Student: What is the target, and where does the binder sit?

Tutor: It is an archaeal 4a-hydroxytetrahydrobiopterin dehydratase. The binder, a nanobody, is modelled against a face of strands and their adjoining loops. All structures and binding outcomes here are computed, not measured.

Student: The target sequence is: MKPQNAKRKAKTTATFGVEDISLADEDCVPNVTGKQKLSTDEAQALLGQINPQWSIEDQPCIQRAFSFPDFATALAFVVKAGAVCEEQNHHADFQLGWGFAVVKIWSHDAGGLTRSDFILAAKIDLI

The starting nanobody is: QVQLVESGGGLVQAGASLRLSCAASGSGVNFKNSRLGWYRQAPGKQRELVAAILVADDYANYADSVKGRFTISRDRAKNMVYLQMNSLKPEDTAVYYCNFEDFKSSGTEESWGQGTQVTVSS

Modelled complex:
Amino acid sequence: MKPQNAKRKAKTTATFGVEDISLADEDCVPNVTGKQKLSTDEAQALLGQINPQWSIEDQPCIQRAFSFPDFATALAFVVKAGAVCEEQNHHADFQLGWGFAVVKIWSHDAGGLTRSDFILAAKIDLI
Amino acid sequence: QVQLVESGGGLVQAGASLRLSCAASGSGVNFKNSRLGWYRQAPGKQRELVAAILVADDYANYADSVKGRFTISRDRAKNMVYLQMNSLKPEDTAVYYCNFEDFKSSGTEESWGQGTQVTVSS
């Protein structure tokens, strides 16, 4: 089931065996001070639902490096990933170089990782 | 801090092959958020990328001038990265540098080797 124009967050639960698709079908939500921050255990559980090349780094953020054959293909990826960020009103930092891009996702106002960080990562995994 | 030592350079004739090696030491060389590569610099030219490999997926990319002739690979157990250079041309003459990029959350940290000279005579 793909989400459409319906206002998002209609997904009630992820089912076993389809974790990245289920998470990618959710929509990012605005960060409400103090209410969206994940515990360490919650963040680790969500990390297991996205591409294993994502890692939790200091800051904290989640981060993944992506490979491409050249600069043009890396740039095209960043443009597509940026469009997902704009659609979700939840943004990543990007590093772009010849043959690679690094995506760093974190919630500026939460003081830690939020579910929306992992939702965005799951959507980016589908590009 | 990662330290890099290149070897395997030398003088060869056009059409010959060489294999460059880079020994990487220090913590972090096997982190999935890192990239190993080879750059080269001919006299009076800017340093240019030759080949790079992303550690997480072993995906390799190459400069157009070397595609089909050069192959980057690594031995994860020995912390070695290699550049197999076939069908060498005089235009490949340069100092070749091993490079390590660590994509830390605080910013990318780079390490460079001292370089090894490759000279291809016609």

Numbering runs sequentially along each chain, without an antibody scheme. Is the binder predicted to be weaker or stronger with tyrosine 59 to threonine, in CDR2?

Tutor: Weaker. Tyr59 lies against the target's Ser67, Phe68 and Pro69. The mutant cannot be placed reliably, but threonine is probably too small to cover that stretch.

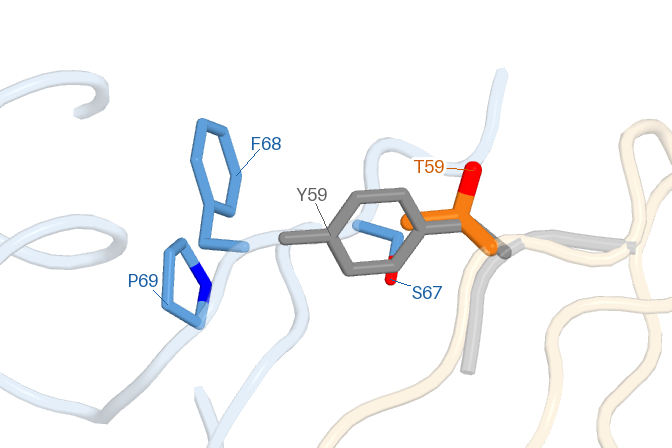
Tyrosine 59 to threonine beside Ser67, Phe68 and Pro69, with the old side chain gray, the new orange and target residues blue. Each close-up shows one of several predicted models, with close polar atoms joined by dashes; a bond that most other predictions lack is treated as absent in the text.

Student: True or false: phenylalanine 103 to alanine, in CDR3, would boost predicted affinity.

Tutor: False; it drops sharply. Phe103 rests on the target's Ala65, Phe100 and Val102, and its backbone hydrogen-bonds to Gln63. The mutant's pose is uncertain, though a methyl group presumably leaves this hydrophobic patch unfilled.

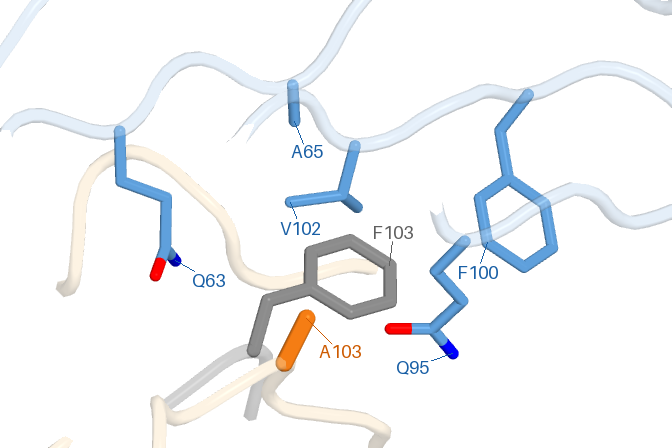
Phenylalanine 103 to alanine, overlaid on the parent's pose, near target Ala65, Phe100 and Val102.

Student: Consider asparagine 61 to tyrosine, in CDR2. Does it raise, lower or preserve predicted binding?

Tutor: Lowers it greatly. Asn61 hydrogen-bonds to the target's Phe68 backbone and touches Trp98. No dependable pose emerges with tyrosine, which may be too bulky here.

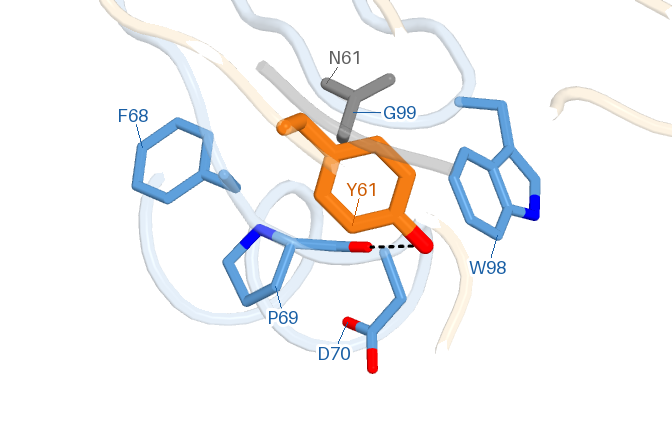
Asparagine 61 to tyrosine near target Phe68 and Trp98.

Student: Weaker or stronger: serine 105 to glycine, in CDR3?

Tutor: Stronger, by prediction, so this becomes the parent sequence. The residue's backbone trades a hydrogen bond to target Lys104 for bonds to Asp58 and Gln59, and binder Phe103 gains contact with target Gln95. Glycine's flexibility may permit the shift.

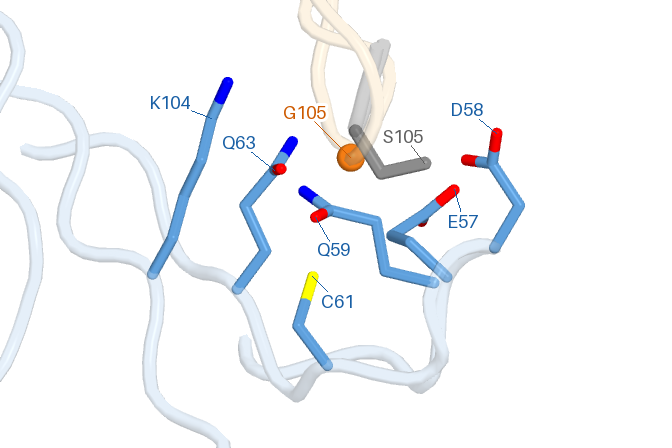
Serine 105 to glycine near target Asp58, Gln59 and Lys104.

Student: True or false: arginine 35 to leucine, in CDR1, would boost affinity.

Tutor: False; predicted affinity falls steeply. Arg35 hydrogen-bonds to the target's Trp98 backbone and leans on Phe100. The mutant's placement is unclear; leucine may lack the reach or shape for this spot.

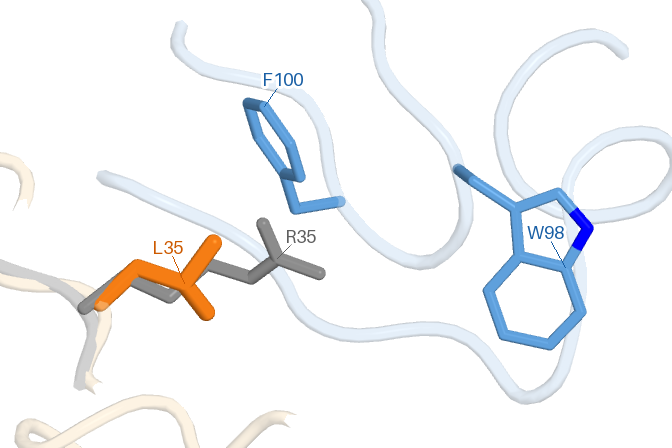
Arginine 35 to leucine near target Trp98 and Phe100.

Student: Consider tyrosine 59 to tryptophan. What does it do to modelled binding?

Tutor: Lowers it. Tryptophan keeps target Ser67 but loses Phe68 and Pro69, suggesting that the ring's shape matters and aromatic character alone is not enough.

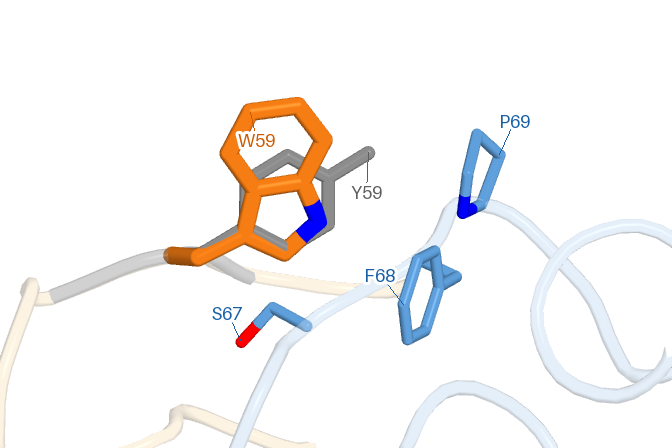
Tyrosine 59 to tryptophan near target Ser67, Phe68 and Pro69.

Student: Weaker or stronger: asparagine 33 to threonine, in CDR1?

Tutor: Much weaker, as computed. Asn33 hydrogen-bonds to the target's Ser55 and Glu57. The mutant has no trustworthy pose, and short, branched threonine probably cannot bridge them as the amide does.

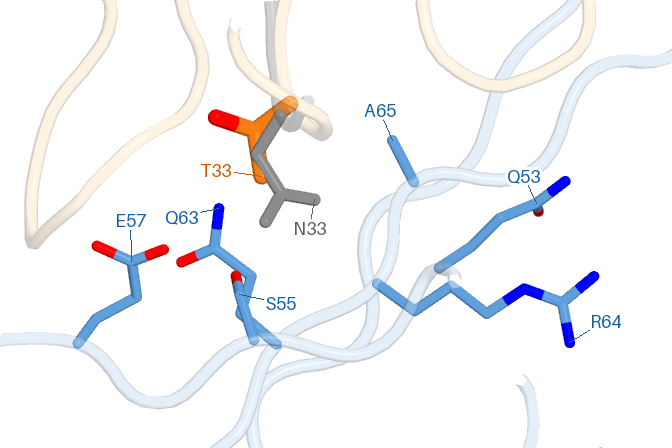
Asparagine 33 to threonine near target Ser55 and Glu57.

Student: True or false: glycine 105 to arginine would improve affinity.

Tutor: False; expected affinity goes down. Arginine hydrogen-bonds to the target backbone at Gln59 and Pro60 and touches Gln59, Cys61 and Trp106, but glycine's backbone bonds disappear. The added contacts apparently do not compensate.

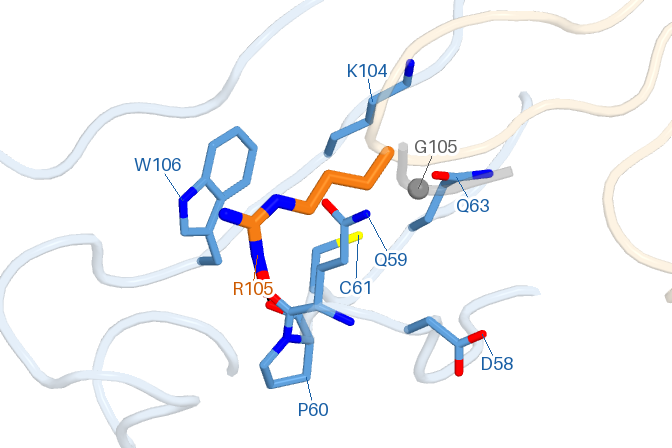
Glycine 105 to arginine near target Gln59, Pro60, Cys61 and Trp106.

Student: Take tyrosine 59 to aspartate. Does predicted binding rise, fall or hold?

Tutor: It falls. Aspartate touches only target Ser67, and binder Asp57 loses its hydrogen bond to that serine. A short, charged group seems a poor substitute for the ring.

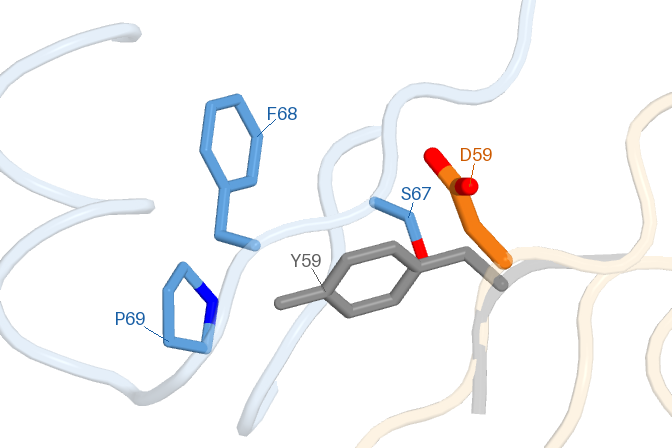
Tyrosine 59 to aspartate near target Ser67, Phe68 and Pro69.

Student: Weaker or stronger: arginine 35 to asparagine?

Tutor: Far weaker in the prediction. Arginine's contacts with target Trp98 and Phe100 give way to an uncertain pose. Like leucine, asparagine may be too short to cover Phe100.

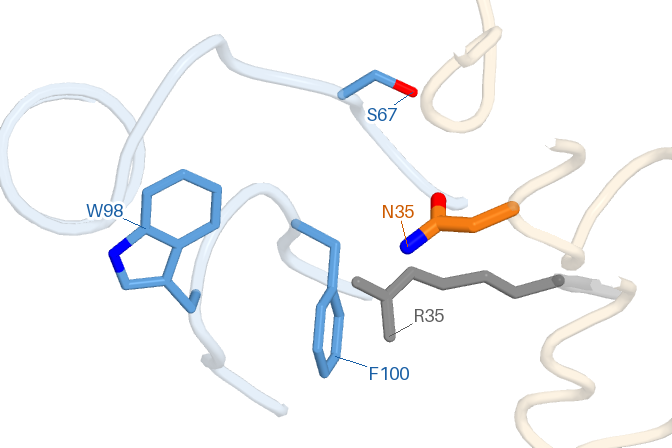
Arginine 35 to asparagine near target Ser67, Trp98 and Phe100.

Student: True or false: lysine 104 to glutamate, in the binder's CDR3, would boost affinity.

Tutor: False; computed affinity declines. Binder Lys104 makes a backbone hydrogen bond to the target's own Lys104. The mutant cannot be positioned confidently, but the target's nearby Glu57 and Asp58 might repel glutamate.

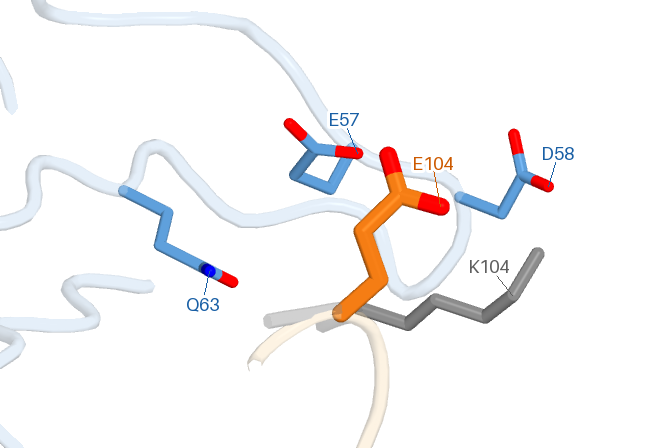
Lysine 104 to glutamate near target Glu57, Asp58 and Gln63.

Student: Consider aspartate 102 to leucine, in CDR3. Does it raise, lower or preserve predicted binding?

Tutor: Raises it, giving a new parent sequence. Neither residue steadily touches the target. Binder Asn61 gains contact with target Pro69 while binder Phe103 loses target Ala65, which does not clearly explain the gain.

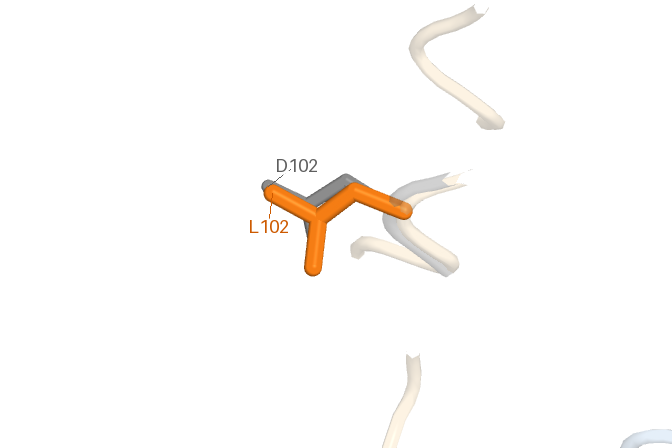
Aspartate 102 to leucine, with no target residue close enough to draw.

Student: Weaker or stronger: tyrosine 59 to threonine, now on this parent?

Tutor: Far weaker, by prediction. Threonine only grazes target Ser67 and gives up Phe68 and Pro69. Among other shifts, binder Asp57 loses its bond to target Ser67, and binder Asn61 bonds to that serine instead of the Phe68 backbone. Tyrosine may help position its neighbours.

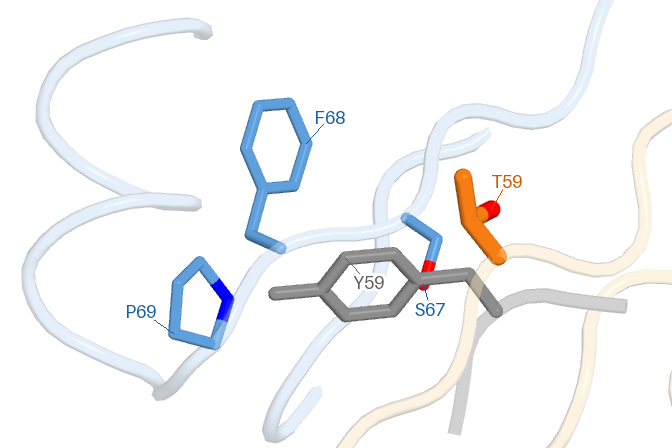
Tyrosine 59 to threonine near target Ser67, Phe68 and Pro69.

Student: True or false: the binder's lysine 104 to leucine would increase affinity.

Tutor: False; modelled affinity drops. The backbone bond to target Lys104 survives, but binder Ser106 loses its hydrogen bond to target Asp58. Together with the glutamate mutant, this suggests that positive charge suits the acidic surroundings.

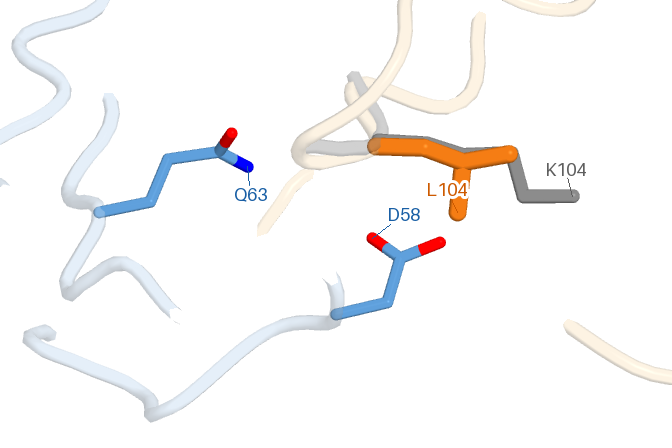
Lysine 104 to leucine near target Asp58 and Gln63.

Student: Consider glycine 105 back to serine. What happens to predicted binding?

Tutor: It decreases. In this parent, glycine's backbone bonds to target Asp58, Gln59 and Gln63. Serine instead bonds to the Asp58 backbone and touches Gln59, while binder Ser106 loses its Asp58 bond. Again, a side chain seems to hinder the loop's fit.

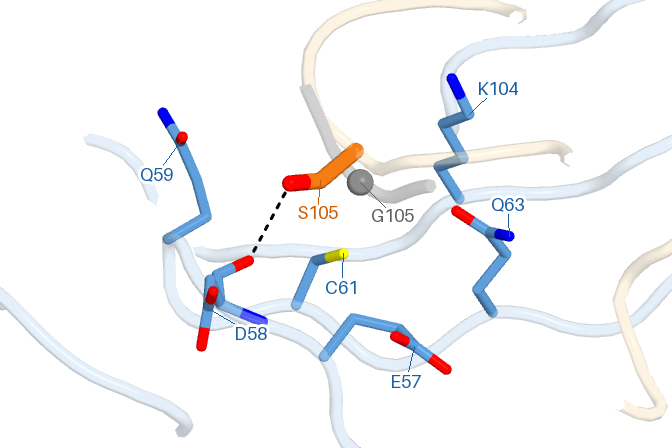
Glycine 105 to serine near target Asp58, Gln59 and Gln63.

Student: Weaker or stronger: phenylalanine 31 to serine in CDR1, together with glutamate 101 to arginine in CDR3?

Tutor: Stronger, as computed, and both join the parent sequence. Position 31 has no steady target contact either way, and Arg101 newly brushes target Phe100. Binder Asn33 now hydrogen-bonds to target Gln63 instead of resting against it, and loses a bond to the Ala65 backbone; binder Phe103 regains Ala65. Neither mutation can be credited alone.

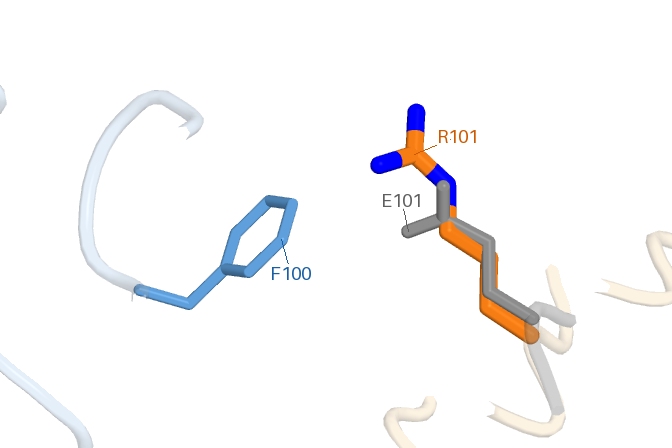
Glutamate 101 to arginine near target Phe100.

Student: True or false: arginine 35 to phenylalanine would boost affinity.

Tutor: True, predicted affinity goes up, and the mutation is kept. The bond to the target's Trp98 backbone goes, but the ring meets Ala65 as well as Phe100. Binder Asp57 and Asn61 gain bonds to target Gln53 and Ser67 respectively, though CDR3 loses some contacts. Unlike leucine and asparagine, arginine and phenylalanine both offer a far-reaching flat group, which may be what matters.

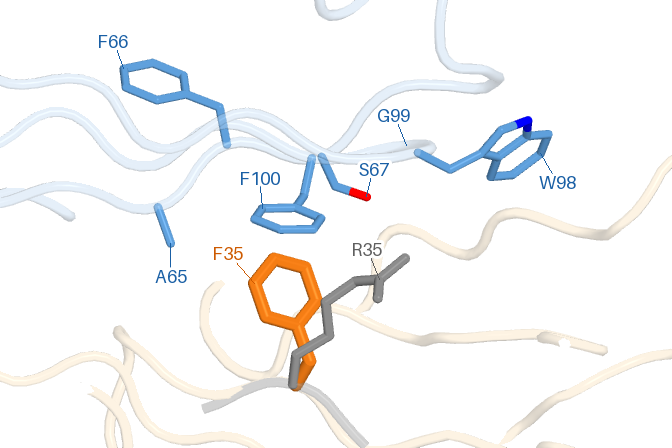
Arginine 35 to phenylalanine near target Ala65, Trp98 and Phe100.

Student: Which design is best overall?

Tutor: That mutant, which is predicted to bind far better than the start, with a confidently modelled interface. It carries Ser31, Phe35, Arg101, Leu102 and Gly105.

Its sequence is: QVQLVESGGGLVQAGASLRLSCAASGSGVNSKNSFLGWYRQAPGKQRELVAAILVADDYANYADSVKGRFTISRDRAKNMVYLQMNSLKPEDTAVYYCNFRLFKGSGTEESWGQGTQVTVSS

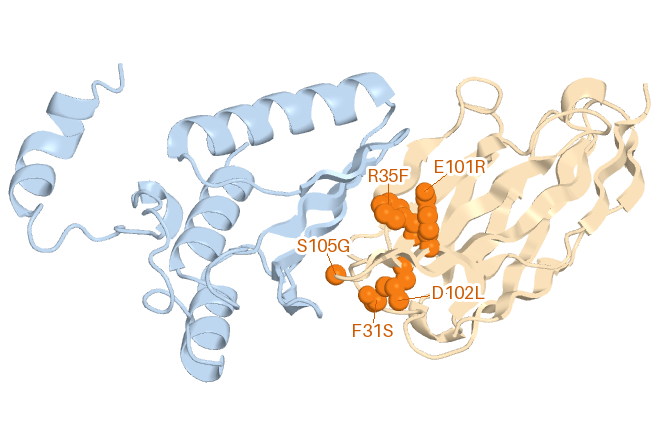
The final complex, target pale blue and binder pale orange, with side chains that differ from the start as orange spheres.

Student: So what does this target want from a binder?

Tutor: The predictions favor aromatic rings at binder positions 35 and 103, over the target's hydrophobic Ala65, Phe100 and Val102, and tyrosine at 59 along target Ser67 to Pro69. Around these, they favor asparagines at 33 and 61 for hydrogen bonding, with lysine at 104 and glycine at 105 near target Asp58. They also prefer binder Leu102 and the Ser31 and Arg101 pair, for less clear reasons.

They argue against shrinking binder residues 59 or 103, tryptophan at 59, leucine or asparagine at 35, threonine at 33, tyrosine at 61, removing the positive charge at 104, and adding a side chain at 105.